Interviewer: The target is a capsid protein from Eubacteriales.

Target sequence: MDLVTTRRNNIIWSINQNPVTIIINRTEKLETEGHFTDVSSQIGPLNVRIFQVGDSTKTVSHLVGNKDIADGWGLLADWQADLRQGSNITDEFTIIGIGTFNIVSVQPQIVQGQVVGYQAALELVS

Starting minibinder: NKIAEILKSGKVLDMTSDELADFVKDLFESAGALSDIEKIRDKIEDYVKKNIKKVLKYLADNYDTDGLTPDEIADELIFLFSFVL

Modelled complex:
């Protein structure tokens, strides 16, 4: 089994140790002939893992995870999630019992030139 | 290297909690995360025992080493431990 497939499978397994299903409500700002319009869409359902970095019980996960999620909330998604970041994109999702999150940044995980998964920095807005 | 040999031998399945904690400490030392591991040492025994056995069982059931170097194997193990709670 090659390294790309191995990391993709390990990310999926890691998600499934503490998963949640989300639907992302995306608002895109599109420019047409000097005008901006907001276009709404839904991404998902996605099977993801949500984690907090500042929890002392998660310090080990932070040590080997993405440093961009150094203080706050994080998300782990599989390679098919196709998460995007852009100044024209606003992504939100809600987890019952926790609240509503904005996706602040997306860090594609790359092995041998291929996306194997995603980590994202989150902000709890409500 | 030493981590890959220990994994292939299956000896980690027979380790005590103290031996498992030492193994995880050595793994994170080789990854350059030493200072943060010291902060969690006292809490590590039960988490490490459960999480290491869970990760190692997954690897034993699903692992195909023929395509990976020892360094790649170590990197995957470090990744798996970062998310197993």
């Amino acid at each position: 089994m090659d390294l790309v497939t191995t990391r993709r499978n390990n990310i999926i397994w890691s998600i499934n140790q503490n998963p949640v299903t989300i639907i992302i409500n995306r608002t895109e700002k599109l420019e047409t002939e000097g005008h901006f319009t907001d276009v709404s869409s839904q991404i998902g359902p996605l099977n993801v893992r949500i984690f907090q970095v500042g929890d002392s019980t998660k310090t080990v996960s932070h040590l080997v995870g993405n440093k961009d999620i150094a203080d706050g909330w994080g998300l782990l998604a599989d390679w098919q999630a196709d998460l995007r970041q852009g100044s024209n994109i606003t992504d939100e999702f809600t987890i019952i019992g926790i609240g509503t999150f904005n996706i602040v940044s997306v860090q594609p995980q790359i092995v041998q030139g291929q996306v194997v998964g995603y980590q994202a920095a989150l902000e709890l807005v409500s | 290297n030493k981590i890959a040999e220990i994994l292939k031998s299956g000896k980690v399945l027979d380790m005590t909690s103290d031996e498992l904690a030492d193994f995880v400490k050595d793994l994170f030392e080789s990854a350059g995360a030493l200072s943060d591991i010291e902060k969690i040492r006292d809490k590590i025994e039960d988490y490490v025992k459960k999480n290491i056995k869970k990760v190692l069982k997954y690897l034993a059931d699903n692992y195909d080493t023929d395509g990976l170097t020892p360094d790649e194997i170590a990197d995957e193990l470090i990744f798996l431990f970062s998310f197993v709670l």

Designer: Every structure and outcome here is a computed prediction, and none comes from an assay.

Interviewer: What does Y58L do to the starting design?

Designer: It underperforms in silico. The binder's fourth helix loses an aromatic ring and a hydroxyl, but neither design docks reliably, so contacts cannot say why that matters. The starting design remains the template, our running best.

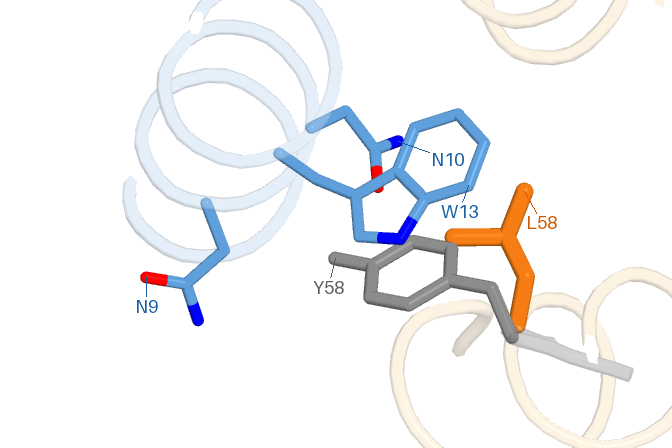
Y58L near target Asn9, Asn10 and Trp13, with the old side chain gray, the new one orange and target residues blue. Each close-up shows one of several predicted models, with close polar atoms joined by dashes; the text goes by what most predictions agree on, which may be fewer bonds.

Interviewer: And D36S, in the third helix?

Designer: The predicted effect is neutral. Serine removes a negative charge, but the binder's placement is uncertain either way, and the template stays.

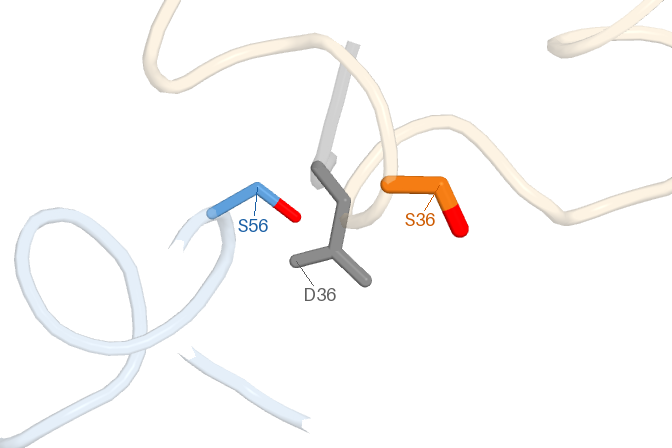
D36S near target Ser56, with the old binder laid onto the new pose.

Interviewer: What about D75Q with L80Q?

Designer: The pair is predicted to destabilize the complex and is dropped. The fifth helix trades a charge and a hydrophobic side chain for neutral amides. Without a dependable pose, neither replacement can be singled out.

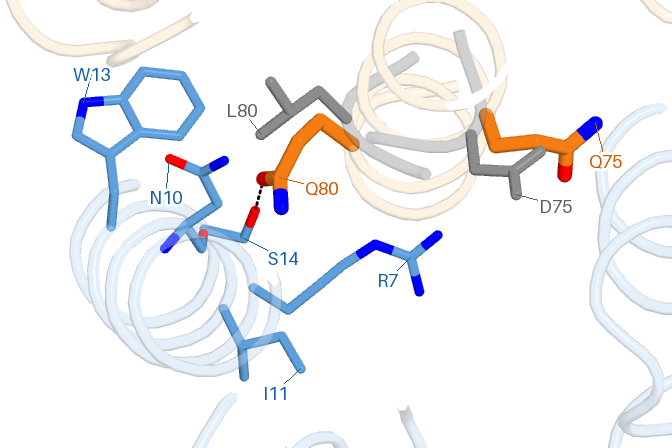
L80Q and D75Q with target Arg7, Asn10, Ile11, Trp13 and Ser14.

Interviewer: How do L59M and N62K fare?

Designer: They outperform the template in silico and are carried forward. A credible pose appears, with binder Met59 grazing target Asn10 and binder Lys62 brushing target Asn9 and Asn10. Long, flexible side chains may help the fourth helix reach this polar patch, though the credit is shared.

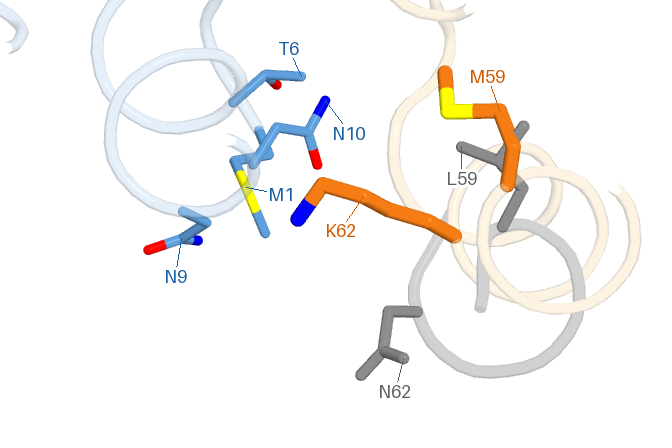
N62K and L59M with target Met1, Thr6, Asn9 and Asn10.

Interviewer: What happens with L68G?

Designer: The predicted effect is strongly negative, so the template stands. From a binder loop, Leu68 lightly touches target Met1 and Thr6. Glycine removes that side chain and may loosen the loop, which could explain why the pose becomes unreliable.

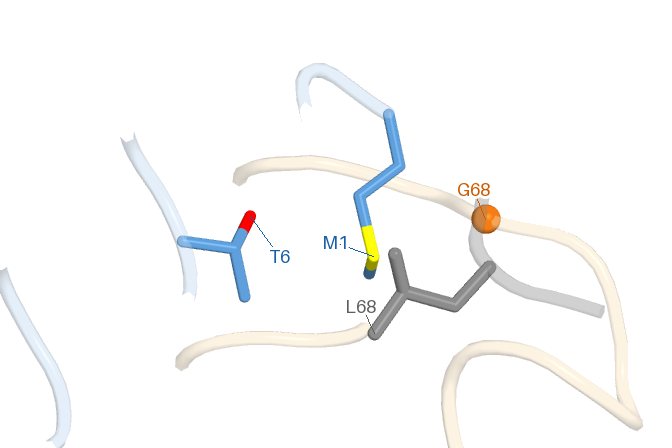
L68G with target Met1 and Thr6.

Interviewer: And F81W, in the fifth helix?

Designer: It underperforms badly in silico and is discarded. Binder Phe81 only skims target Val60, and with tryptophan no clear pose emerges. The larger ring may not fit, either there or within the binder itself.

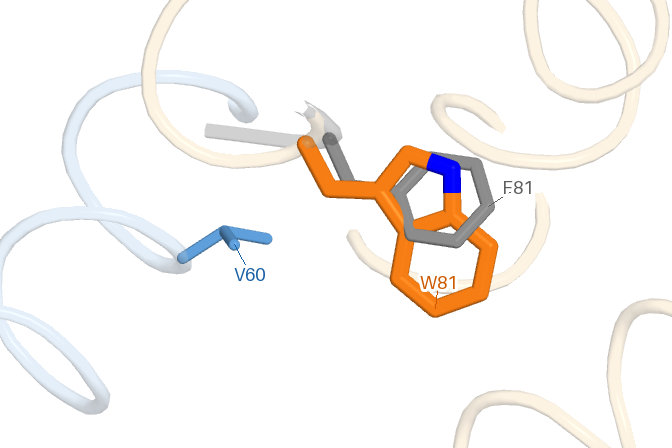
F81W with target Val60.

Interviewer: What comes of D75W with L85Y?

Designer: They are predicted to destabilize the complex severely, and neither is kept. In the template, binder Asp75 grazes target Arg7 and the terminal Leu85 rests against target Val60. The variant has no trustworthy placement. Lost charge complementarity or added aromatic bulk could be responsible.

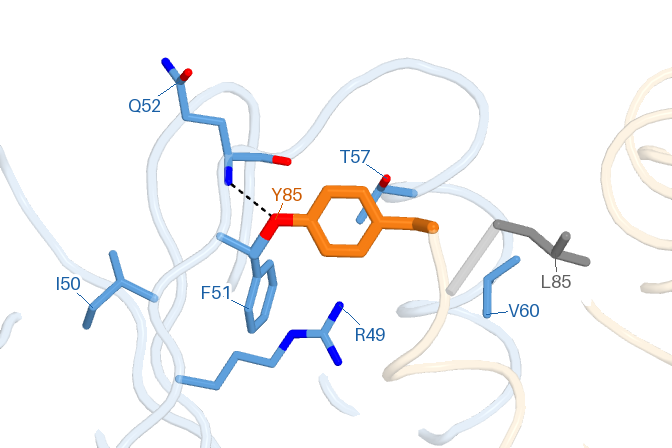
L85Y with target residues including Arg49, Phe51, Thr57 and Val60.

Interviewer: What does D36A do?

Designer: Its predicted effect is positive, and it joins the template. Binder Asp36 lies against target Leu63, whereas alanine lightly meets target Thr59 and Val60. A small, nonpolar helix former plausibly suits this largely hydrophobic patch. Serine's neutral result, albeit on an earlier template, suggests that removing the charge is not the whole explanation.

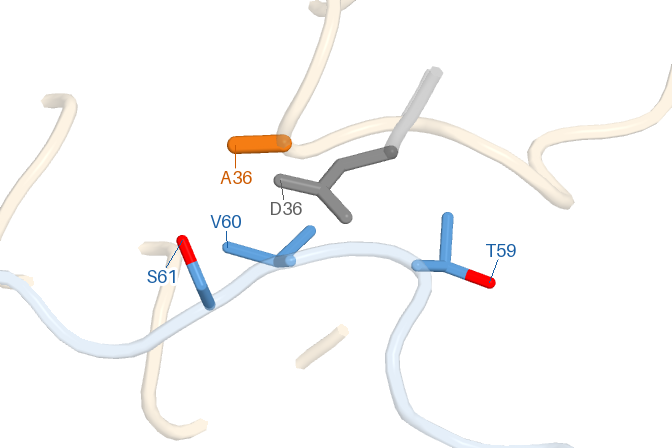
D36A with target Thr59, Val60 and Ser61, the old binder laid onto the new pose.

Interviewer: How about I37A with E72R?

Designer: This variant falls far below the template in silico and is set aside. Binder Ile37 has no lasting target contact, while Glu72, in the fifth helix, leans on target Leu3. After both replacements, docking is uncertain. The charge reversal at the interface is a suspect, but Ile37 might also support the fold.

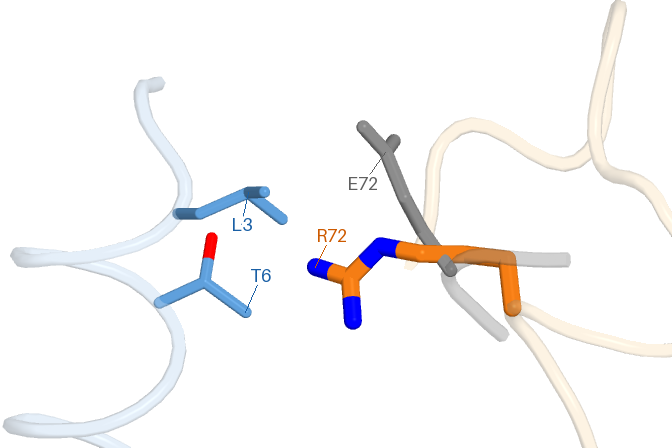
E72R with target Leu3 and Thr6, the variant laid onto the earlier design's pose.

Interviewer: And Y58M with E76T?

Designer: The predicted effect is heavily negative, leaving the template unchanged. Binder Tyr58 hydrogen-bonds to target Asn10 and nestles against it and Trp13. Binder Glu76 contacts target Thr6, forms a salt bridge with Arg7 and also hydrogen-bonds to Asn10. Methionine lacks the ring and hydroxyl, and threonine is short and uncharged. Either loss could explain why a defined pose disappears.

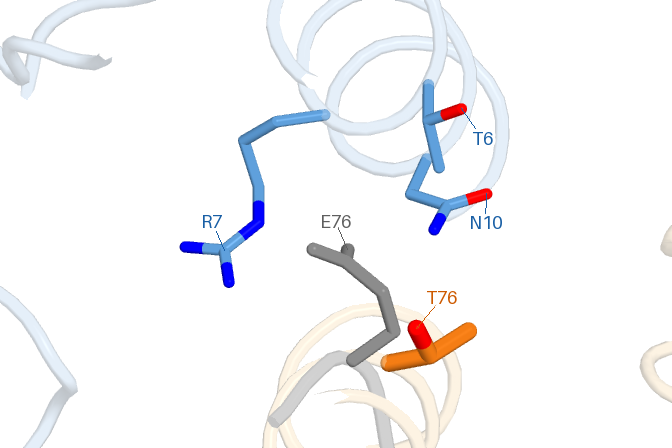
E76T with target Thr6, Arg7 and Asn10, the variant laid onto the earlier design's pose.

Interviewer: What do K50R and V55I do in the fourth helix?

Designer: They are predicted to stabilize the complex, and both are kept. Binder position 50 makes no consistent target contact with either residue. Binder Ile55 sits against target Trp13 as valine does, perhaps covering the ring better with its extra carbon. Binder Ser82 also gains contact with target Val64. Neither replacement is tested alone.

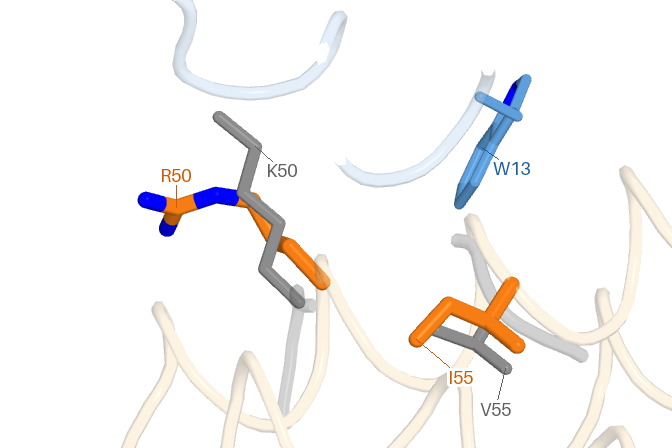
V55I and K50R with target Trp13.

Interviewer: What about I37A with K39G?

Designer: This pair outperforms the template in silico and is adopted. The contacts don't explain it: binder Ile37 now grazes target Val60 and Lys39 lies against target Asp55, yet neither new residue keeps a contact, and binder Ser82 leaves target Val64. Since Ala37 is tolerated here, E72R looks the likelier cause of the earlier setback.

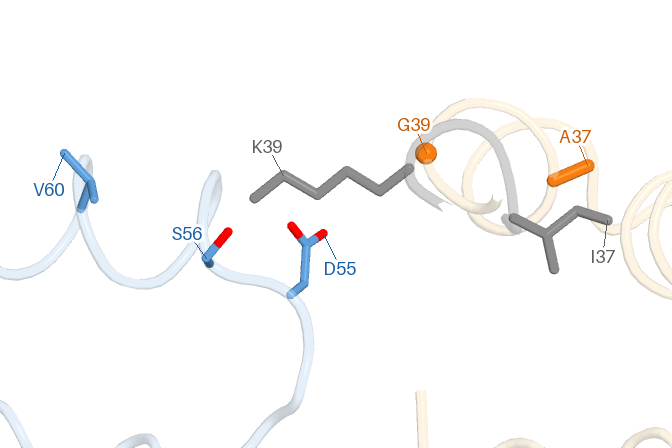
K39G and I37A with target Asp55, Ser56 and Val60.

Interviewer: And K11E with A60R?

Designer: The prediction is essentially unchanged, so they are not carried forward. These binder positions, in a loop and the fourth helix, make no persistent target contact before or after, which may be why their charges matter little.

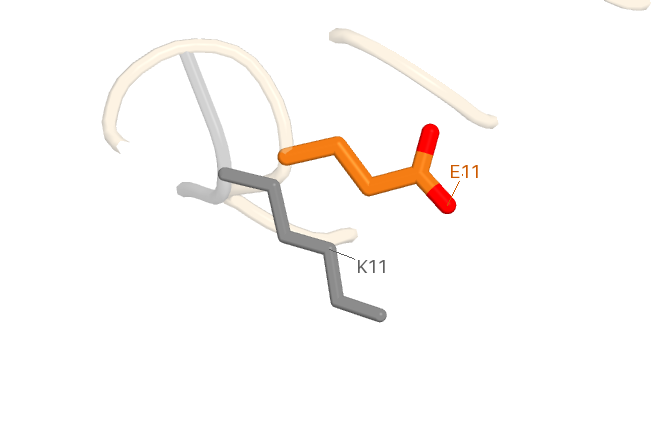
K11E, with no target residue close enough to be drawn.

Interviewer: How do Y63L and L80M fare?

Designer: The predicted effect is positive, and both enter the template. Binder position 63 holds no regular target contact either way. Binder Met80 lies against target Asn10 and Trp13, as leucine does, and binder Lys62 gains a hydrogen bond to that asparagine. Flexible methionine may let this cluster settle, though Y63L could contribute indirectly.

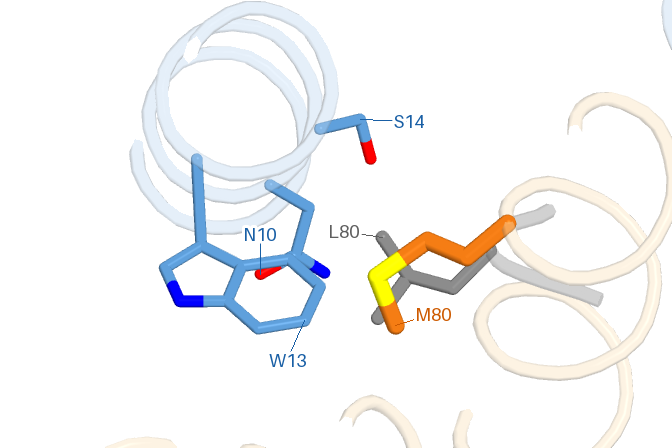
L80M with target Asn10, Trp13 and Ser14.

Interviewer: What happens with D18S and D66L?

Designer: They are predicted to destabilize the complex greatly, so the template holds. Binder Asp18, in the second helix, has no stable target contact, and Asp66, in the fourth, just brushes target Met1 and Thr6. Such faint contacts do not explain why the variant loses its clear pose.

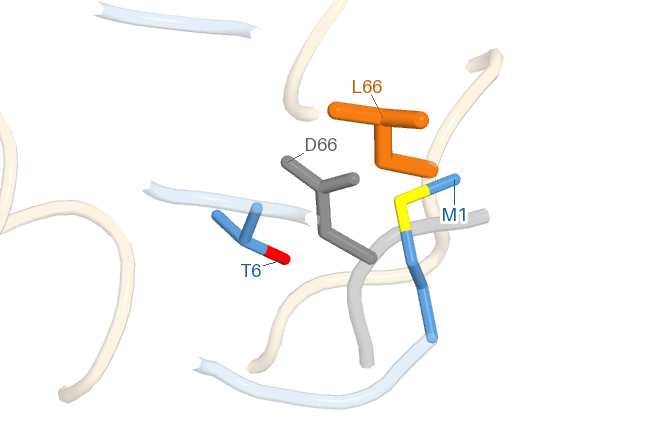
D66L with target Met1 and Thr6, the variant laid onto the earlier design's pose.

Interviewer: And E72T with M80Y?

Designer: The variant underperforms sharply in silico and is not retained. Binder Glu72 rests on target Leu3 and Met80 on target Asn10 and Trp13, while the variant cannot be placed reliably. Threonine may be too short, or tyrosine too bulky and rigid.

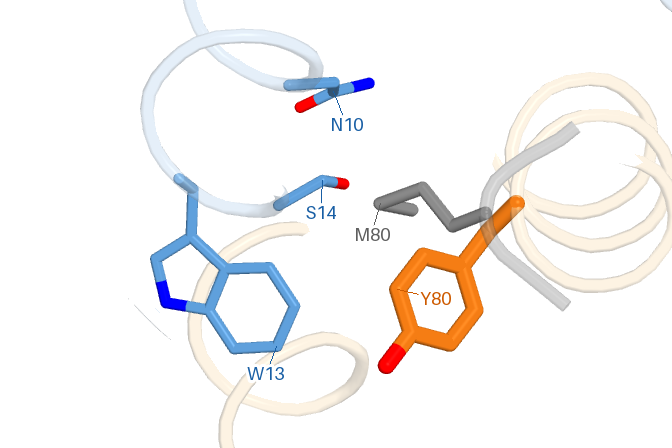
M80Y with target Asn10, Trp13 and Ser14, the variant laid onto the earlier design's pose.

Interviewer: Which design is best overall?

Designer: The template carrying D36A, I37A, K39G, K50R, V55I, L59M, N62K, Y63L and L80M. It far outperforms the start in silico, and its interface is predicted with confidence.

Final sequence: NKIAEILKSGKVLDMTSDELADFVKDLFESAGALSAAEGIRDKIEDYVKRNIKKILKYMADKLDTDGLTPDEIADELIFMFSFVL

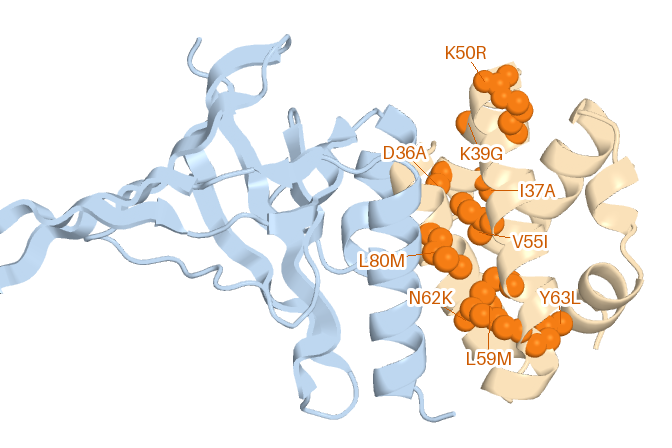
The whole final complex, with the target pale blue, the binder pale orange and side chains that differ from the start as orange spheres.

Interviewer: What does this target want from a binder?

Designer: The predictions favor polar partners surrounded by hydrophobic packing along the target's first helix. Target Asn10 hydrogen-bonds with binder Tyr58, Lys62 and Glu76, and that glutamate's charge pairs with target Arg7. Target Trp13 is covered by binder Ile55, Tyr58 and Met80. Nearby, binder Leu68 meets target Thr6, Glu72 meets target Leu3, and Thr65 makes a backbone hydrogen bond with target Met1.

Phenylalanines extend the modelled interface: binder Phe28 against target Val60, Phe79 against target Arg7, Ile11 and Val64, and Phe83 against target Phe51, Leu76 and Gln119. The backbones of binder Ser82 and Phe83 hydrogen-bond to target Thr57 and Arg49, respectively.

On the binder, the predictions favor alanine at 36 and argue against leucine at 58, glycine at 68 and tryptophan at 81. With less certainty, because the evidence comes from paired replacements, they favor keeping the acidic residues at 66, 72, 75 and 76, leucine at 85, and a flexible hydrophobic side chain at 80 rather than glutamine or tyrosine.